# Side-chain substitutions in a minibinder for a phosphopantetheinyl transferase domain

The target is a 4'-phosphopantetheinyl transferase domain-containing protein from Eubacteriales: MELTSPKDLSNVNLAEPVIFKLSMDLVNIDDFQKHLSQANLENLQKIKDEREKIRFIKTRGLVNMLFSLENSEADPIWQLNEYGKPYIAGWDKDFSISHSTEFSVVGVASEAIGVDIEDNGRDIDLEKFKRTKFLNFDGGAYNNKEEFLMRFTALEAYLKYIGKGFHKDAGKISVRKVNDAIVIDDGELIKAEVIKSGGYTISIVMNKK

The starting design is a 65-residue minibinder: MKKLEYEHREHRYVLYLKDGKLVMDELEDGGGEDDVADRTEFETDITDADEAIKLFLDIALRQWV

In silico complex, binder last:
Amino acid sequence: MELTSPKDLSNVNLAEPVIFKLSMDLVNIDDFQKHLSQANLENLQKIKDEREKIRFIKTRGLVNMLFSLENSEADPIWQLNEYGKPYIAGWDKDFSISHSTEFSVVGVASEAIGVDIEDNGRDIDLEKFKRTKFLNFDGGAYNNKEEFLMRFTALEAYLKYIGKGFHKDAGKISVRKVNDAIVIDDGELIKAEVIKSGGYTISIVMNKK
Amino acid sequence: MKKLEYEHREHRYVLYLKDGKLVMDELEDGGGEDDVADRTEFETDITDADEAIKLFLDIALRQWV
Repeated sequence: MELTSPKDLSNVNLAEPVIFKLSMDLVNIDDFQKHLSQANLENLQKIKDEREKIRFIKTRGLVNMLFSLENSEADPIWQLNEYGKPYIAGWDKDFSISHSTEFSVVGVASEAIGVDIEDNGRDIDLEKFKRTKFLNFDGGAYNNKEEFLMRFTALEAYLKYIGKGFHKDAGKISVRKVNDAIVIDDGELIKAEVIKSGGYTISIVMNKK
Repeated sequence: MKKLEYEHREHRYVLYLKDGKLVMDELEDGGGEDDVADRTEFETDITDADEAIKLFLDIALRQWV
């Protein structure tokens, strides 16, 4: 799966999954801000941190722009499921959002999707994570930060894909590297797509038929 | 026993370490810390409550965008 820039949406076809990587700077921010829904604007007012505002504006603006490609006459009605995952009521697409230091990712698909992005420079205490048992990774995960992040972002993407957050016990979800693929076992097997991009690790989990 | 109350998007949680488990109690709307609507438990070898809670939140907060 290739990462898409939000620079030109005229060629975007939502019949297929699309994954966007967004820079968290002020470039073109007005284009995203003008697409915010009334509910988005109300929530934006509650955000105090300026970097969080940029993340919010660009990601929600992008989702609304994508919604409008299929629903040009309708306002997007943002809701939260019972576990806090956002969705747009009545839209036959699912989406997933993840933020990191300089970038955010947004995935959109006709079926369930989860995405996660992490900065490879993140300070991670691998020994503490190994001791938690909160995570169920193969031992190779703890060899170095790169190996850990492949499984960690895949797990986080999977949890967003199922939409229950940590109301699901992640310690009972197996995430393992098998033949250079990251495989998640939660009673059924699903592969995560793991992408390394500009000092970041990005994982995508979606239902592939 | 150290407990941390945490609120995210109108959901209130109490996090604590008990009997080798990190416990997350979601509270009833408008209830006190003993009015638990849902409980989730996570096994851990970590025995320091502050350490376990911080590490768990580092994982869990990524789900709450």

The target's site includes a hydrophobic patch formed by F129, F134, L135, F152, L159 and F166. Around it lie H167, basic residues such as R60, R122, K128 and R131, and acidic ones such as E118, E156 and D169. The binder meets this surface with its helix, strands and loops.

All structures and outcomes here are computational predictions, assessed at the interface rather than measured. Each trial makes one substitution in the parent sequence, meaning the best design so far.

## Trial 1: Q63M

Binder Q63, in the loop after the helix, hydrogen bonds to target E156 and the K160 backbone while resting against L159, K160, G165 and F166. With methionine here, the design scores above the starting sequence, and Q63M is carried forward.

M63 gives up the hydrogen bonds but lies against the same residues. A long, nonpolar side chain probably suits this largely greasy surface better than an amide does, although contacts also shift elsewhere.

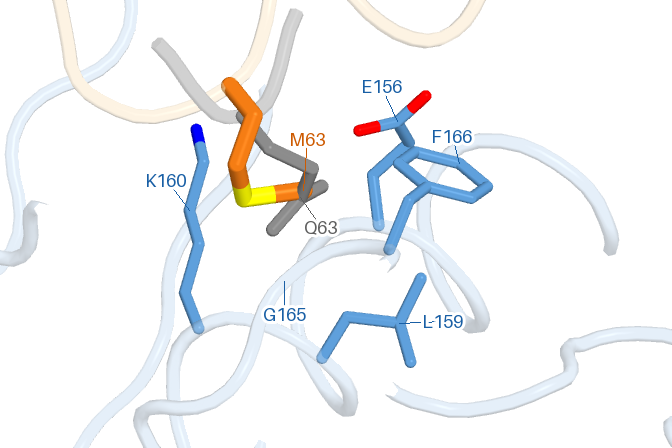
Q63M, with the old side chain in gray, the new one in orange, and target E156, L159, K160, G165 and F166 in blue. Throughout, dashed lines are the polar contacts of just the one model drawn; the text goes by what most predictions agree on, which may be fewer bonds.

## Trial 2: E51W

On the binder's helix, E51 forms a salt bridge with target R131. Tryptophan in its place is predicted to be harmful, so glutamate stays.

W51 leans on target K128 and R131 but cannot pair with their charges. This basic edge of the site seems to prefer an acidic partner to a large ring.

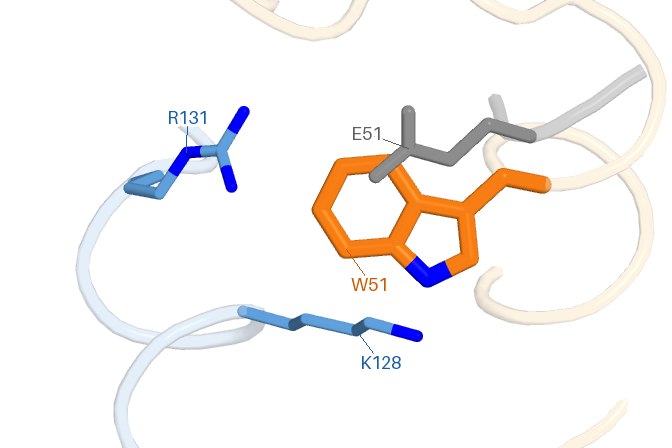
E51W beside target K128 and R131.

## Trial 3: M63N

Asparagine replaces binder M63, which touches target L159, K160, G165 and F166. The variant scores far below the parent sequence and is dropped.

N63 hydrogen bonds to target E156, as glutamine did, but loses touch with K160 and F166. Glutamine and methionine both reach those residues, which suggests that length and nonpolar contact matter more here than the hydrogen bond.

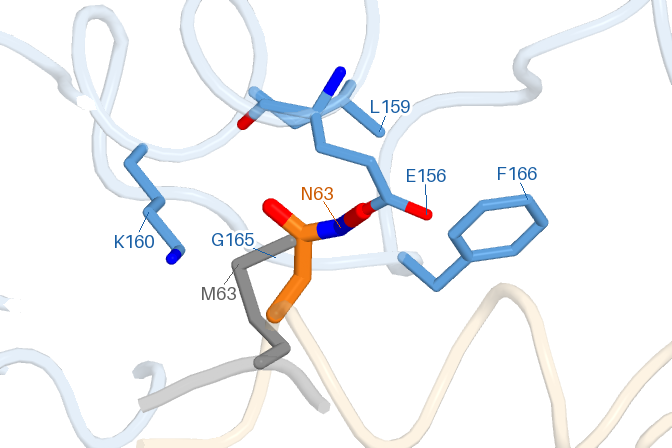
M63N with target E156, L159, K160, G165 and F166.

## Trial 4: R62I

Just past the helix, binder R62 makes salt bridges with target D116 and E118 and a hydrogen bond to the I117 backbone, while sitting near the positive charge of R122. Isoleucine is predicted to be very harmful, and the arginine remains.

I62 only grazes target E118 and R122. The lost polar contacts may contribute, but so may placing a hydrophobic, beta-branched residue in a loop surrounded by charges.

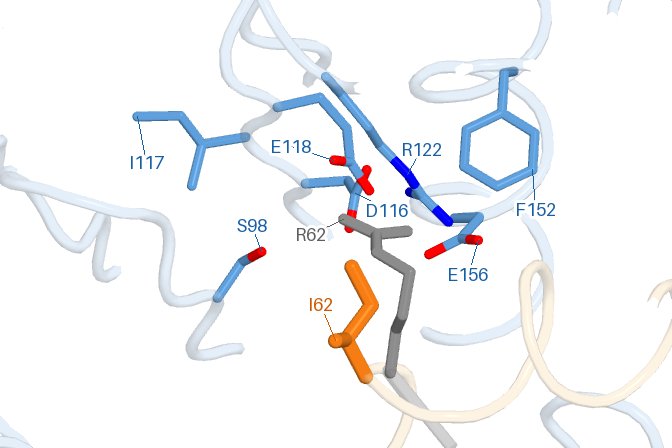
R62I among target residues including D116, I117, E118 and R122.

## Trial 5: E26M

E26, on the binder's third strand, rests against target H167. The methionine variant scores above the parent sequence and takes its place.

M26 touches the same histidine, so no new partner explains the gain. An uncharged, flexible side chain may simply make a better surface for the ring than a carboxylate, which is costly to shield from water.

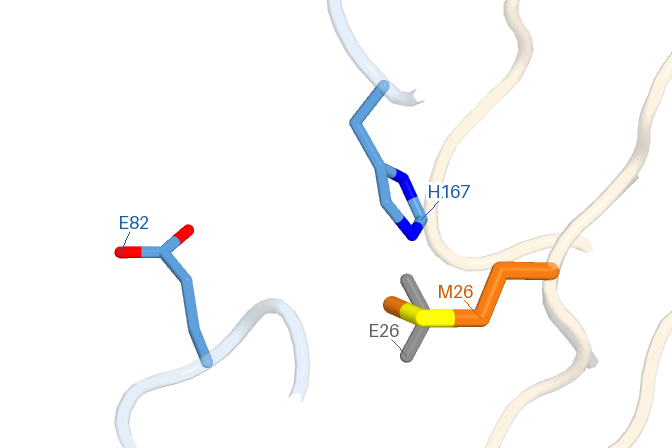
E26M with target E82 and H167.

## Trial 6: R9A

Binder loop residue R9 holds its positive charge close to target R60. Trimming it to alanine is predicted to be helpful, and R9A joins Q63M and E26M in the parent sequence.

A9 sits against target G84. Relief of the repulsion between the two arginines is the likeliest reason for the improvement.

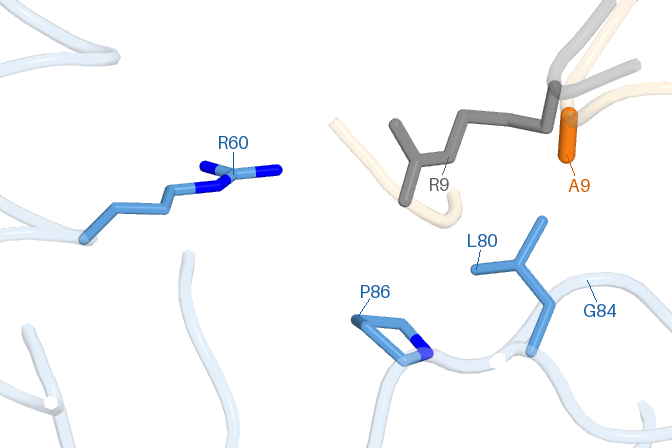
R9A near target R60, L80, G84 and P86.

## Trial 7: F56E

From the binder's helix, F56 meets the rings of target F134 and F166. Glutamate here scores far below the parent sequence and is not kept.

E56 hardly reaches either ring, and binder D58 loses its salt bridge with target R122. The substitution probably costs twice, removing aromatic contact and bringing a charge up to the hydrophobic patch.

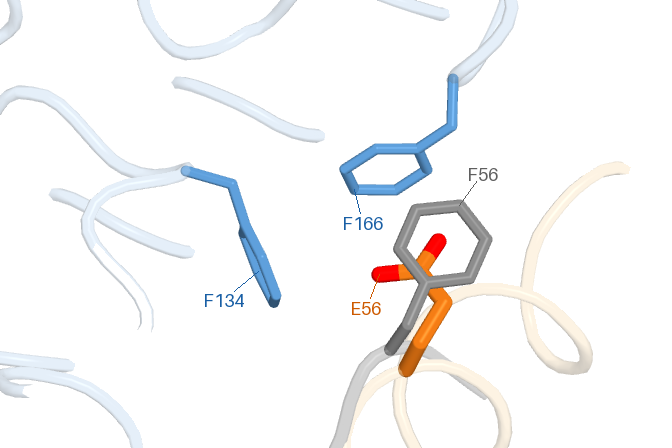
F56E opposite target F134 and F166.

## Trial 8: I59M

I59, also on the binder's helix, contacts target F129, F152 and F166. Methionine scores about level with it, so the parent sequence is unchanged.

M59 keeps those neighbors and extends to target F134 and L135, while binder R62 gains salt bridges. The added contacts bring no clear benefit, perhaps because isoleucine already covers the patch adequately.

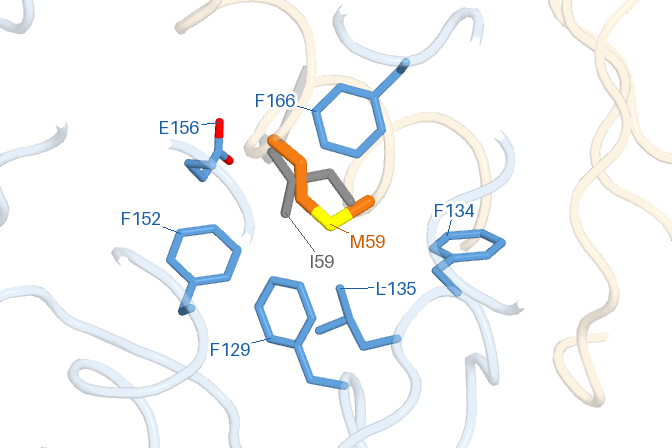
I59M with target F129, F134, L135, F152, E156 and F166.

## Trial 9: M24Q

On the third strand, binder M24 lies against target H167. Glutamine is predicted to be harmless but no improvement, and methionine stays.

Q24 exchanges the histidine contact for a hydrogen bond to the backbone of target F166. The two interactions may be of similar worth.

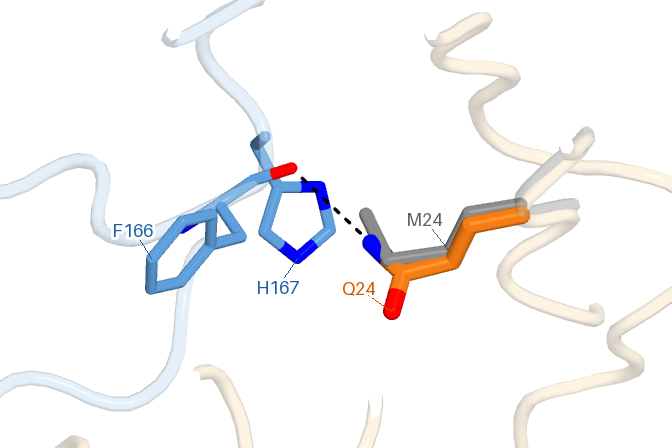
M24Q beside target F166 and H167.

## Trial 10: A60I

The methyl group of A60, on the binder's helix, touches target F166. Enlarging it to isoleucine gives a design that scores below the parent sequence and is set aside.

I60 touches the same ring and gains no other partner. The contacts do not explain the drop, though a branched side chain may crowd this spot or suit the helix less well than alanine.

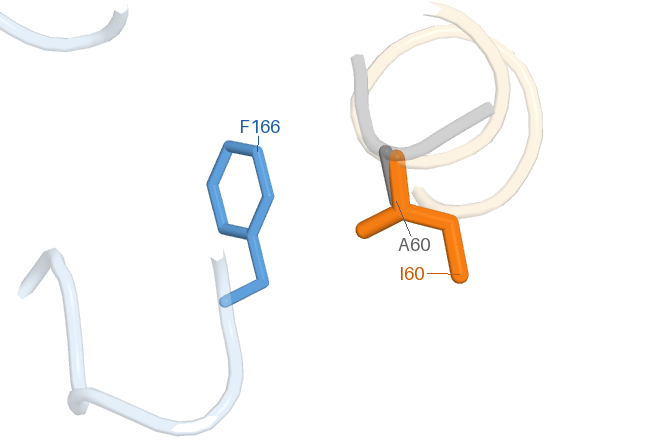
A60I next to target F166.

## Trial 11: E10G

Binder E10 sits in a loop against target L80. Swapping it for glycine makes little predicted difference, and the parent sequence keeps E10.

G10 retains only a glancing contact with L80, while binder W64 picks up target P86. Either the glutamate contributes little or the new contact offsets its loss.

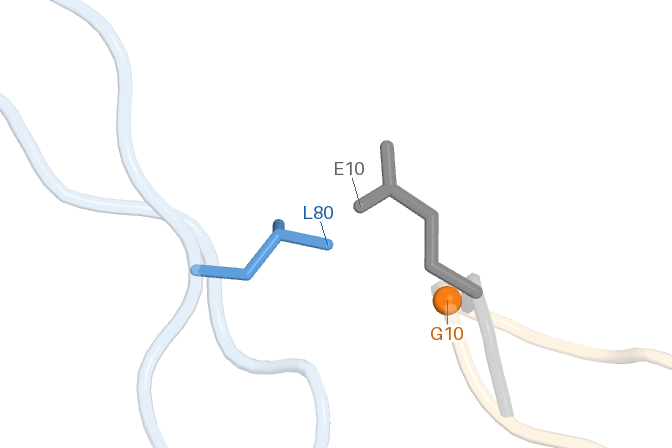
E10G with target L80.

## Trial 12: H11M

H11, on the binder's second strand, hydrogen bonds to the backbone of target E82. The methionine variant scores about the same as the parent sequence and is not adopted.

M11 rests on E82 without the hydrogen bond, suggesting that simple contact serves about as well here.

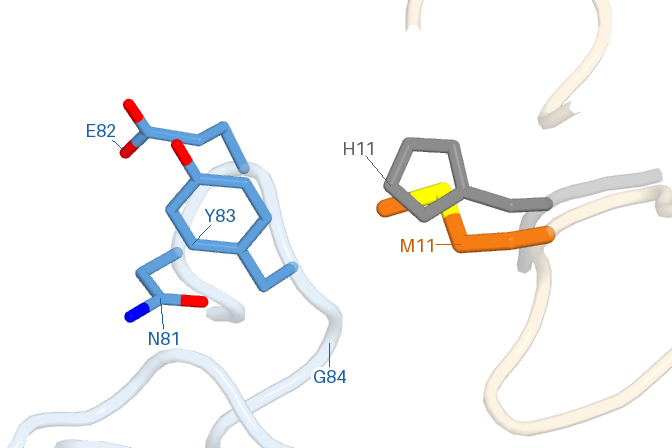
H11M alongside target N81, E82, Y83 and G84.

## Trial 13: F42E

Binder F42 projects from the fourth strand to touch target F134, F166 and D169. Glutamate is predicted to be strongly harmful, so phenylalanine is retained.

E42 gains hydrogen bonds to the backbone of target A170 and G171, but it loses F166 and puts a negative charge beside D169. The salt bridge from binder D58 to target R122 also disappears. The new bonds apparently cannot repay the lost contacts and added repulsion.

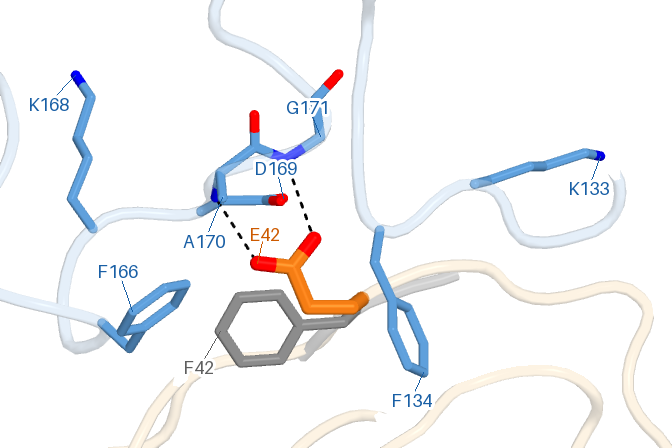
F42E among target residues including F134, F166, D169, A170 and G171.

## Trial 14: R62H

In the current parent sequence, binder R62 pairs with target E118, hydrogen bonds to the backbone of H99 and I117, and remains near R122. Histidine scores roughly even with arginine, which stays.

H62 loses those bonds and merely brushes R122. Arginine's favorable contacts may be largely canceled by repulsion from R122, so that removing both changes little.

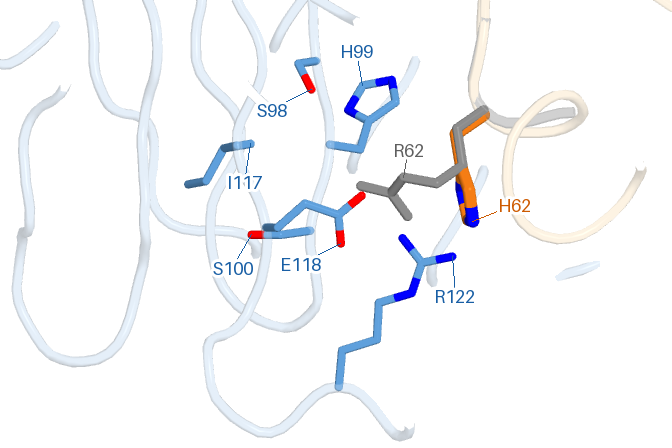
R62H with target S98, H99, S100, I117, E118 and R122.

## Trial 15: R62N

Asparagine now replaces binder R62, the partner of target H99, I117 and E118. The substitution is predicted to be neutral and is not carried forward.

N62 makes no consistent contact with the target. Since histidine and asparagine both shed arginine's bonds at little cost, isoleucine's penalty more likely reflects its hydrophobicity or branching. That inference is tentative, because R62I was tried in an earlier parent sequence.

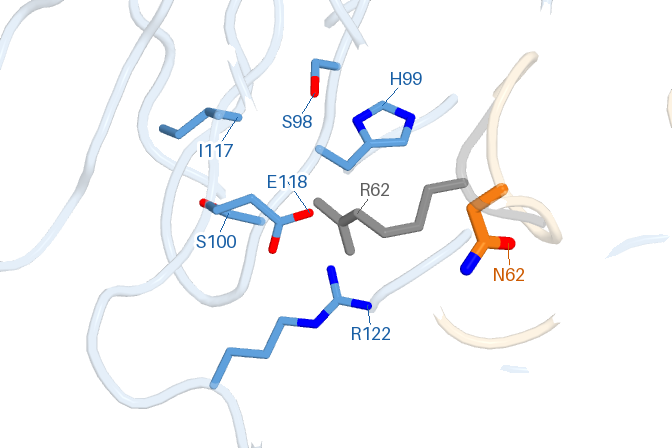
R62N with target S98, H99, S100, I117, E118 and R122.

## The design with R9A, E26M and Q63M

The best design of the series carries these three substitutions and scores far above the start, with a confidently predicted interface.

Its sequence is: MKKLEYEHAEHRYVLYLKDGKLVMDMLEDGGGEDDVADRTEFETDITDADEAIKLFLDIALRMWV

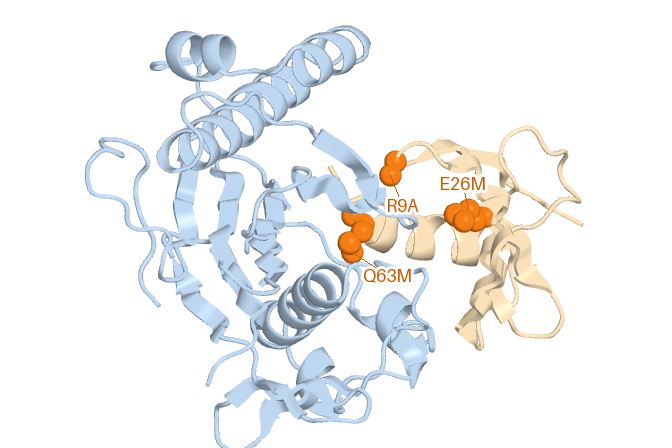
The final complex, with the target in pale blue, the binder in pale orange, and the side chains of R9A, E26M and Q63M as orange spheres.

## What this target wants from a binder

The predictions favor a hydrophobic center built around target F134 and F166. Binder F42 and F56 appear to carry it, and glutamate at either position is very costly. Nearby, position 59 accepts isoleucine or methionine, while position 60 does better with alanine than with bulkier isoleucine. Position 63 favors a long, nonpolar side chain that reaches target K160 and F166, and short, polar asparagine fares poorly.

Beside target H167, methionine is favored over glutamate at binder position 26, while position 24 takes methionine or glutamine. Binder positions 10 and 11 also tolerate the substitutions tried.

At the charged rim, the predictions favor an acidic residue at binder position 51, facing target R131, and a small, neutral one at position 9, avoiding a positive charge near target R60. Binder position 62 can do without its salt bridge, but the modelled results favor keeping it polar and avoiding isoleucine.